Side-chain replacements in a minibinder against MobC

The target was the putative plasmid mobilization protein MobC from Nostocales.

Target sequence: MNKRSSQSLVRTRRLQALFSPIEYEMIRSKAEDASMSLAELTRRCLLLRPIPPPPPRLGRITLATYLELSRIGNNINQLAKATNTAIKMQLPPPADPKLLNELLELLRHCQREIANTFIEEADEETDDWQPD

Starting binder sequence: MSSSIARLILRILKKLLKKVLEKLAKSPDSLTKKTYEAILEFIEKQLKAMRDRGEITSEDVAFIIGKFKKEESEVLKKS

Here is the predicted structure of the unmutated complex.
Amino acid sequence: MNKRSSQSLVRTRRLQALFSPIEYEMIRSKAEDASMSLAELTRRCLLLRPIPPPPPRLGRITLATYLELSRIGNNINQLAKATNTAIKMQLPPPADPKLLNELLELLRHCQREIANTFIEEADEETDDWQPD
Amino acid sequence: MSSSIARLILRILKKLLKKVLEKLAKSPDSLTKKTYEAILEFIEKQLKAMRDRGEITSEDVAFIIGKFKKEESEVLKKS
Repeated sequence: MNKRSSQSLVRTRRLQALFSPIEYEMIRSKAEDASMSLAELTRRCLLLRPIPPPPPRLGRITLATYLELSRIGNNINQLAKATNTAIKMQLPPPADPKLLNELLELLRHCQREIANTFIEEADEETDDWQPD
Repeated sequence: MSSSIARLILRILKKLLKKVLEKLAKSPDSLTKKTYEAILEFIEKQLKAMRDRGEITSEDVAFIIGKFKKEESEVLKKS
């Protein structure tokens, strides 16, 4: 009879990836805002979330703007969670939950408009094939 | 202002703040004020982080924040 071993919970494998300086600072800032290590952030993002759809093909400036809006959206979402907790505990809420949700929807709309604009521009074929 | 990123971000962030400012002008309660202050704080923190990464200049941050404060004053001077 095989016993399930608790050693499957021990972390013995390493995953590596290179990031641009801008990408690294975005990741570091996200971890700092969530008060967690880069390793913990990496595990949570890779293990606890579904694989997102491929990002739209965006120019460097448009991508940077899109990602900054995502950071602001994360902050609004965290404030919305804190607000809902305060309401459940009958404590003074730090913000208006309905207004926060309206702001999140507006922000997501802006992000979709940015992405849709550059999807059509990036629909052209690029020749990055390297058979040799 | 020398950065296309700063102008695009300014346009989008003005939409967010305008939505909150318009509600505050119509119904100035403490909860709406708290929401506005929190959103402004998130925006300022993010702009300063972008400056620290070299993506925008200190002049860009000052220009953007100044525009927000002027719009705030105009909205709150209305009834």

All structures here were computed, and each change in binding reflects how a structure prediction model rated that variant's interface, with nothing measured.

Candidate 1. The binder received I12→L in its first helix and K45→L in its second, and predicted binding was reduced. I12 had rested against target L69, C110 and I114, whereas leucine kept only I114. Binder I9 also left target T65, and binder Q46 lost its hydrogen bond to target E68. Position 45 had no consistent contact in either form. A poorer fit at 12 seemed plausible, though the two replacements were not separated. The starting design remained the incumbent.

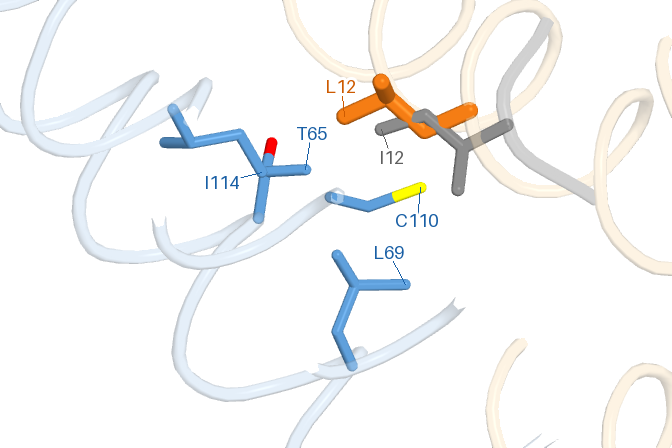
I12→L beside target T65, L69, C110 and I114, with the old side chain in gray, the new one in orange and target residues in blue. These views use one predicted model apiece and draw its polar contacts as dashes; the text follows the consensus of the predictions, so the two can differ.

Candidate 2. With L31→Y in the binder's second helix, the modelled interaction became much weaker. Leucine had lain along a target loop, touching P93, A95 and D96, but the tyrosine variant could not be placed with confidence. A large ring with a hydroxyl may have been hard to accommodate against that stretch of loop.

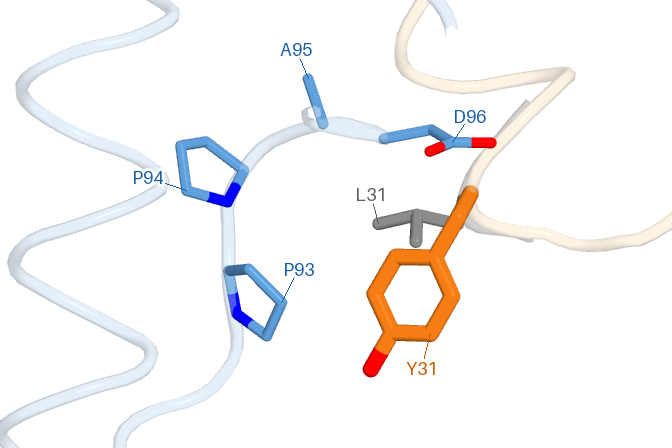
L31→Y near target P93, P94, A95 and D96.

Candidate 3. V20→I, in the binder's first helix, was predicted to be harmful. Valine had touched both L99 and L103 of the target, and isoleucine retained only L103. The larger side chain thus reached less of this hydrophobic patch, which suggested that valine already filled the available space.

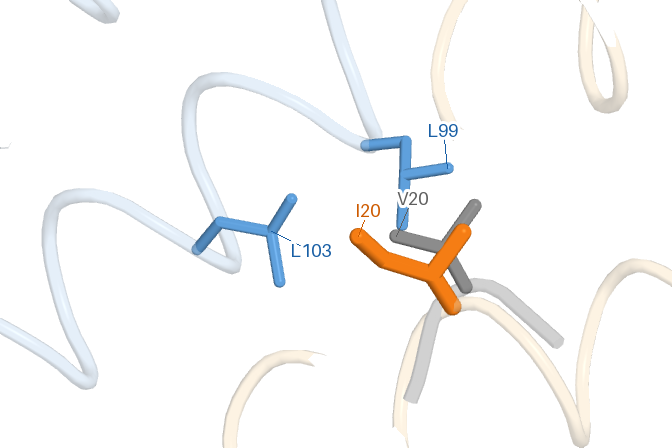
V20→I with target L99 and L103.

Candidate 4. R53→D, late in the binder's second helix, made the design far less likely to bind, by the model. Arginine had formed a salt bridge with target E68, despite the nearby positive charge of target R71. No reliable arrangement emerged for the variant. Aspartate could not make that bridge and would probably have repelled E68, which already had binder E55 close by.

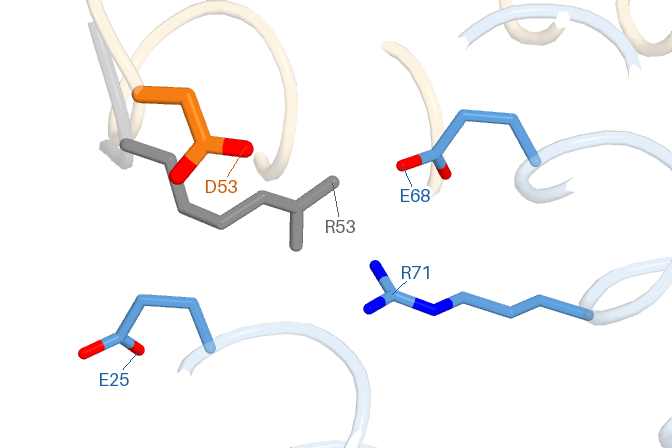
R53→D, overlaid on the earlier design's pose, with target E25, E68 and R71.

Candidate 5. R53→F also sharply reduced predicted binding. Phenylalanine brought no negative charge, yet the model again failed to settle on a complex. Repulsion therefore could not account for both results, and the simpler inference was that the salt bridge to target E68 itself mattered.

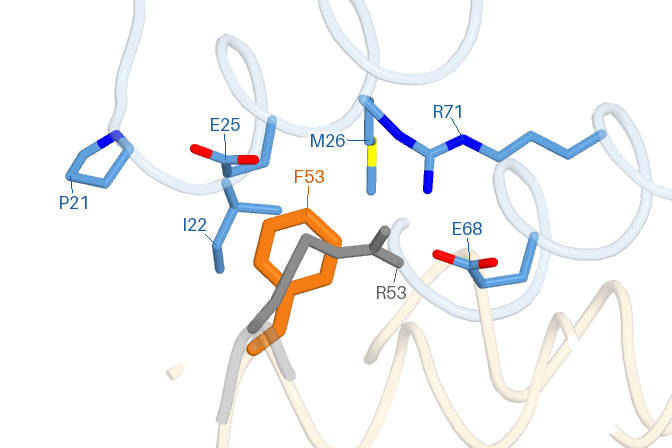
R53→F, overlaid on the earlier design's pose, with target residues including E25, E68 and R71.

Candidate 6. S4→A and L13→V, both in the binder's first helix, left predicted binding essentially unchanged. The smaller side chains only grazed their former target partners, I61 for position 4 and I72 for position 13. Binder I9 picked up target E68, while binder M50 lost it and the salt bridge from binder K23 to target D96 disappeared. These lost contacts were apparently dispensable or compensated. The pair was not kept.

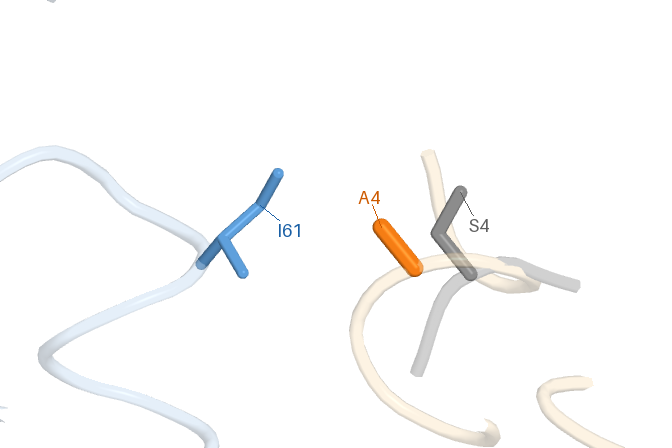
S4→A next to target I61.

Candidate 7. The binder's L31→A was predicted to be very harmful. Where leucine had covered target P93, A95 and D96, alanine offered only a methyl group, and the variant's position on the target became uncertain. Taken with the tyrosine result, this suggested that the loop called for a nonpolar side chain of intermediate size.

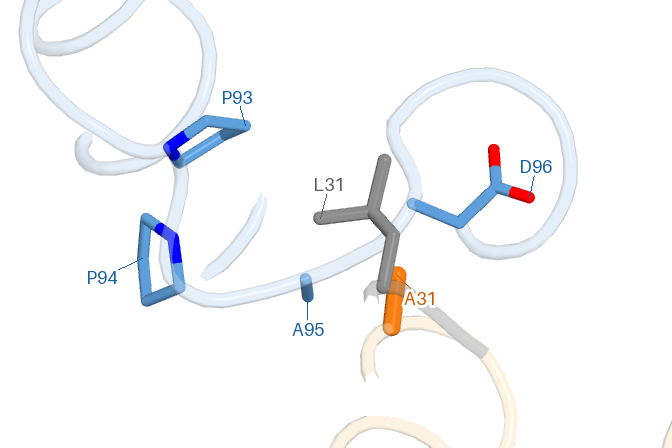
L31→A beside the target loop of P93, P94, A95 and D96.

Candidate 8. I5→A, near the start of the binder's first helix, was combined with R53→Y, and the modelled interaction weakened greatly. I5 had touched target I61 and R53 had paired with target E68, but the variant yielded no trustworthy complex to compare. Since both earlier replacements of R53 had done this alone, the result said little about alanine at 5.

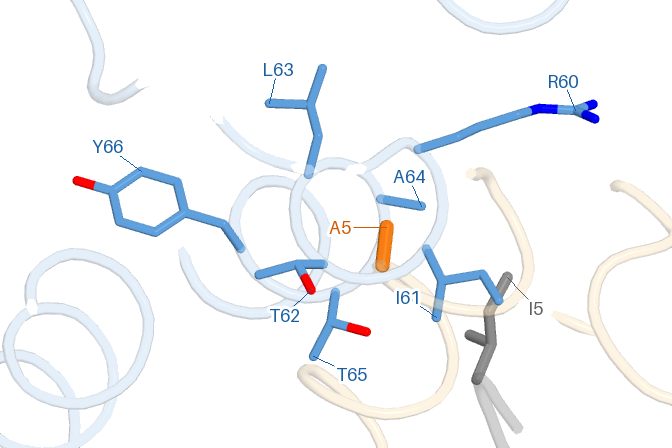
I5→A, overlaid on the earlier design's pose, with target residues including I61, A64 and T65.

Candidate 9. I12→V and F42→L, one in each of the two binder helices at the interface, improved predicted binding. Valine kept target L69 and C110 and gave up I114. Leucine at 42 kept target N75 and I76 and gave up L79, and binder L31 drew away from target P93. Lost contacts hardly explained a gain; perhaps the smaller hydrophobic side chains let the helices sit more comfortably. Neither replacement could be credited alone, and both were carried forward in the new incumbent.

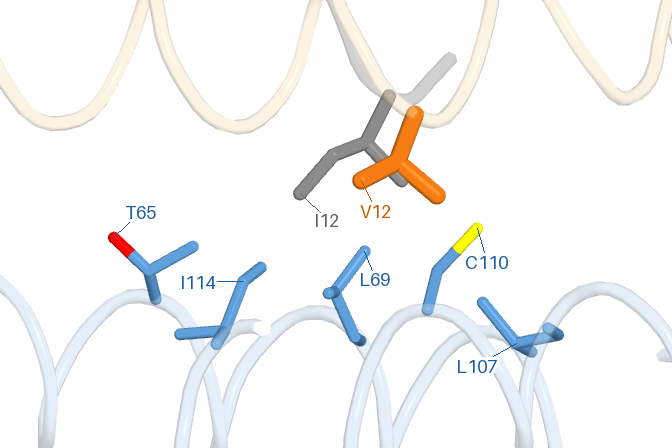
I12→V among target T65, L69, L107, C110 and I114.

Candidate 10. After L8→F in the binder's first helix, the design was less likely to bind, by the model. Leucine and phenylalanine both leaned on target T65, so the contacts offered no clear explanation. The rigid ring added bulk without finding another partner.

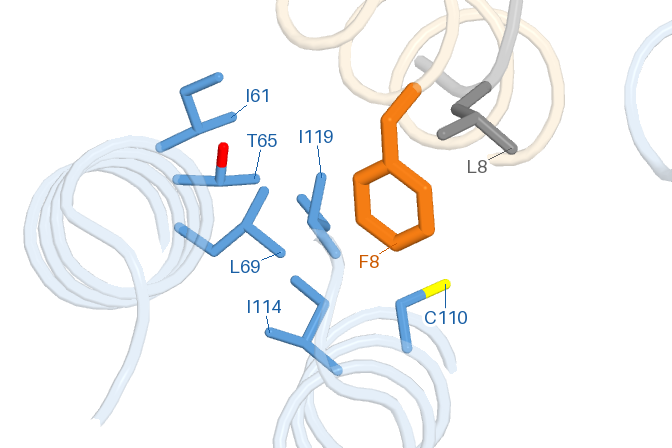
L8→F with target residues including I61, T65 and L69.

Candidate 11. L16→A together with K23→L, both in the binder's first helix, reduced predicted binding substantially. L16 had nestled against target L103, L106 and L107, which alanine only brushed, along with C110. Leucine at 23 preserved the contact with target L99. Binder V12, K15 and L17 gained contacts with target I114, C110 and L103, respectively, but binder K19 lost target E102 and L103, and binder I39 lost target I76. Hollowing out the hydrophobic interface at 16 was the likelier cause, though it was not tested alone.

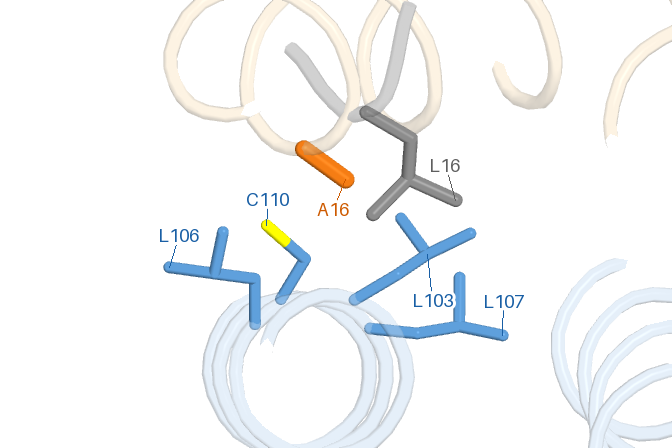
L16→A facing target L103, L106, L107 and C110.

Candidate 12. The binder's I5→Y was predicted to be harmless, with no real gain. Isoleucine in the incumbent had touched target I61 and A64. Tyrosine left I61, lay across A64, T65 and E68, and formed a hydrogen bond to E68, a residue that binder I9 now also reached. The site evidently had room for a ring, but the new contacts seemed only to offset what was given up. The incumbent stood.

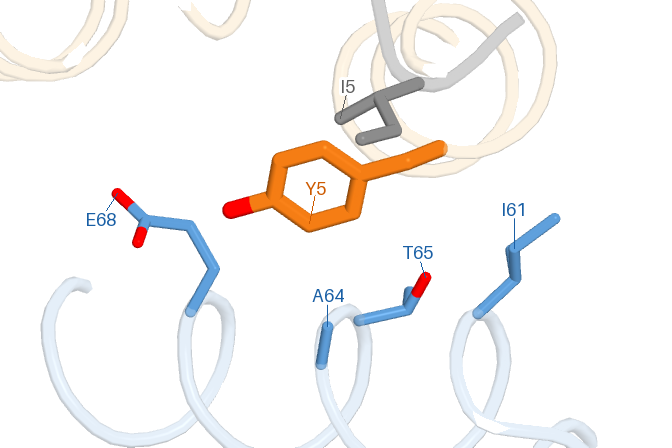
I5→Y, with the old binder overlaid on the new pose, beside target I61, A64, T65 and E68.

Candidate 13. With L31→F in the binder, the modelled interaction got weaker. Phenylalanine retained leucine's contacts with target A95 and D96 and added P93, so lost contact was not the explanation. The penalty was milder than for tyrosine or alanine, consistent with a site that accepted nonpolar bulk to a degree but suited leucine's shape better.

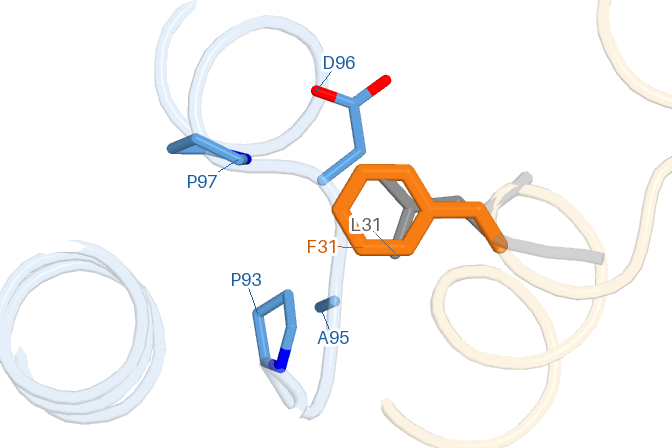
L31→F with target P93, A95, D96 and P97.

Candidate 14. Q46→L, in the binder's second helix, greatly reduced predicted binding. Glutamine had donated a hydrogen bond to target E68 while lying against R71 and I72. Leucine touched E68 and I72 but left R71 and could make no such bond, and binder L31 regaining target P93 did not make up for it. Covering a carboxylate with hydrocarbon while removing its polar partner was probably costly.

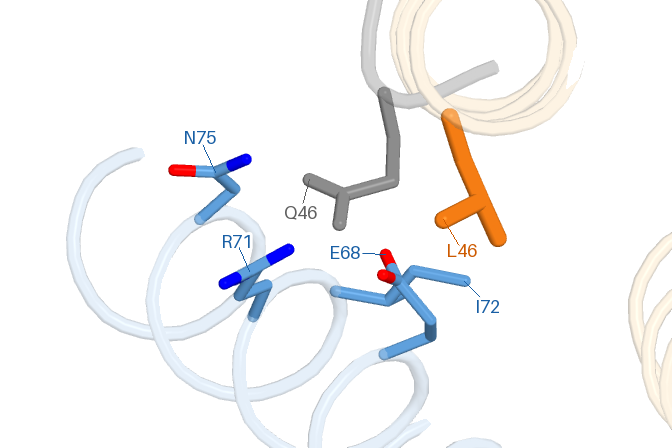
Q46→L among target E68, R71, I72 and N75.

Candidate 15. When I9→L in the binder's first helix was paired with L31→F, predicted binding was about unchanged. I9 had only skimmed target T65, E68 and L69, whereas leucine settled against T65 and L69. F31 again added target P93 to A95 and D96. Because L31→F alone had been unfavorable, the closer fit at 9 may have compensated for it. Neither replacement was carried forward.

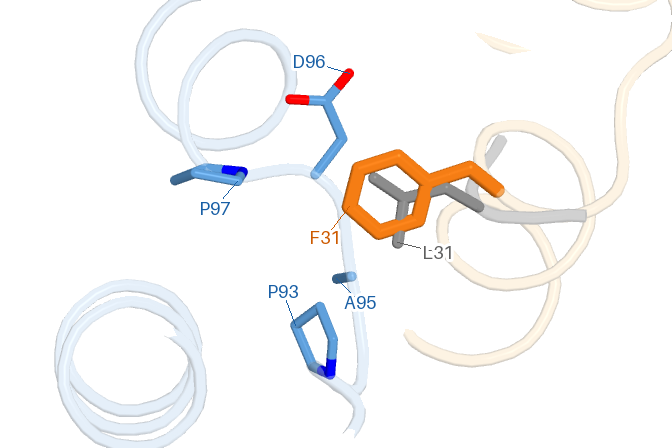
L31→F with target P93, A95, D96 and P97.

Candidate 16. V12→A and I39→V, in the binder's first and second helices, were together predicted to be harmless. Alanine still reached target L69 and C110. Valine at 39 held on to target L103 but lost I76 and L100, and binder T35 picked up L100. Position 12 seemed to need little bulk, and a neighbor may have covered part of the loss at 39. With no gain, the incumbent stayed.

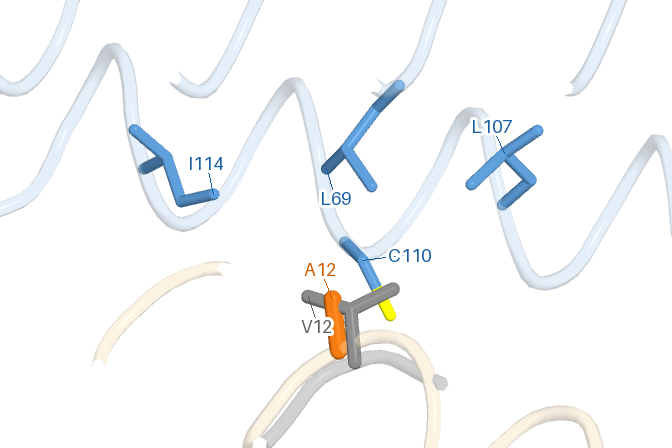
V12→A with target L69, L107, C110 and I114.

Candidate 17. I39→T and Q46→L, both in the binder's second helix, left the design much less likely to bind, by the model. I39 had contacted target I76, L100 and L103, and Q46 had hydrogen-bonded to target E68; the variant had no dependable placement. A hydroxyl would be expected to suit that hydrophobic patch poorly, but Q46→L had been very damaging by itself, so threonine's share was unclear.

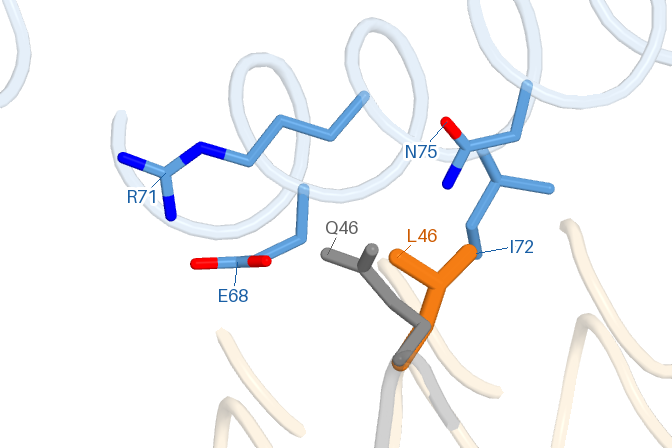
Q46→L, overlaid on the earlier design's pose, with target E68, R71, I72 and N75.

Candidate 18. I5→L in the binder made the modelled interaction stronger. Leucine kept target A64 and exchanged I61 for T65, while binder L8 left T65 and binder I9 gained target E68. Tyrosine had made a similar shift without benefit, so the shift alone did not explain the result. Leucine's more compact shape, or its good helix propensity, may have helped. This candidate became the incumbent.

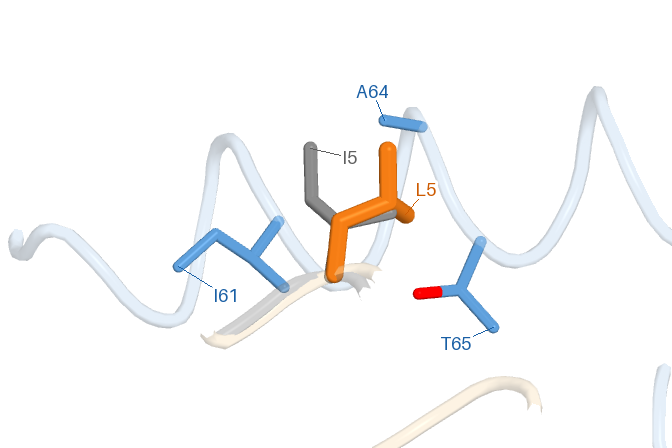
I5→L, with the old binder overlaid on the new pose, beside target I61, A64 and T65.

Candidate 19. L47→A, in the binder's second helix, was predicted to be strongly harmful. Neither side chain made a lasting contact with the target, and the only change was a new contact between binder K19 and target L106, so the interface did not explain the loss. L47 may have supported the binder's own core, holding the helices in place. The replacement was dropped.

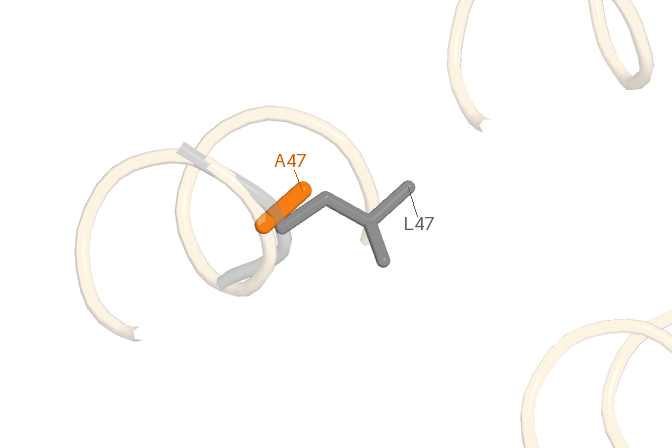
L47→A, with no target residue close enough to be drawn.

The best design overall was candidate 18, carrying I5→L, I12→V and F42→L. Its predicted binding was much improved over the start, and its interface was modelled with confidence.

Final binder sequence: MSSSLARLILRVLKKLLKKVLEKLAKSPDSLTKKTYEAILELIEKQLKAMRDRGEITSEDVAFIIGKFKKEESEVLKKS

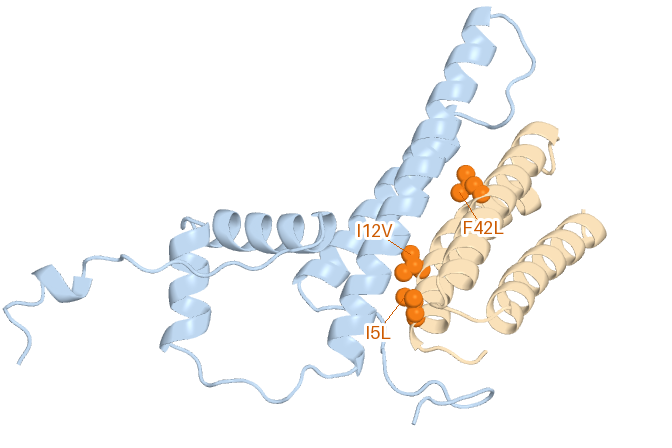
The final complex, with the target in pale blue, the binder in pale orange and the side chains that differ from the start as orange spheres.

Against this target, the predictions favored medium-sized aliphatic side chains over the hydrophobic surface. On the binder's first helix, that meant L5 against target A64 and T65, V12 against L69 and C110, L16 against L103, L106 and L107, and V20 against L99 and L103. On the second, it meant I39 against target I76, L100 and L103, and L42 against N75, I76 and L79, the last of these contacts present again in the final model. The evidence at 12, 16, 39 and 42 came only from paired replacements. Against the target loop at A95 and D96, leucine was the preferred residue at binder position 31.

Around target E68, the predictions favored polar partners, with a hydrogen bond from binder Q46 and a salt bridge from binder R53. They argued against making 46 nonpolar, removing the positive charge at 53, enlarging 8 or 20, placing alanine or a ring at 31, and trimming L47, even though it did not touch the target. Additional contacts were no guarantee of stronger predicted binding, and the gains came from modest changes in hydrophobic shape that left the polar pairings with E68 intact.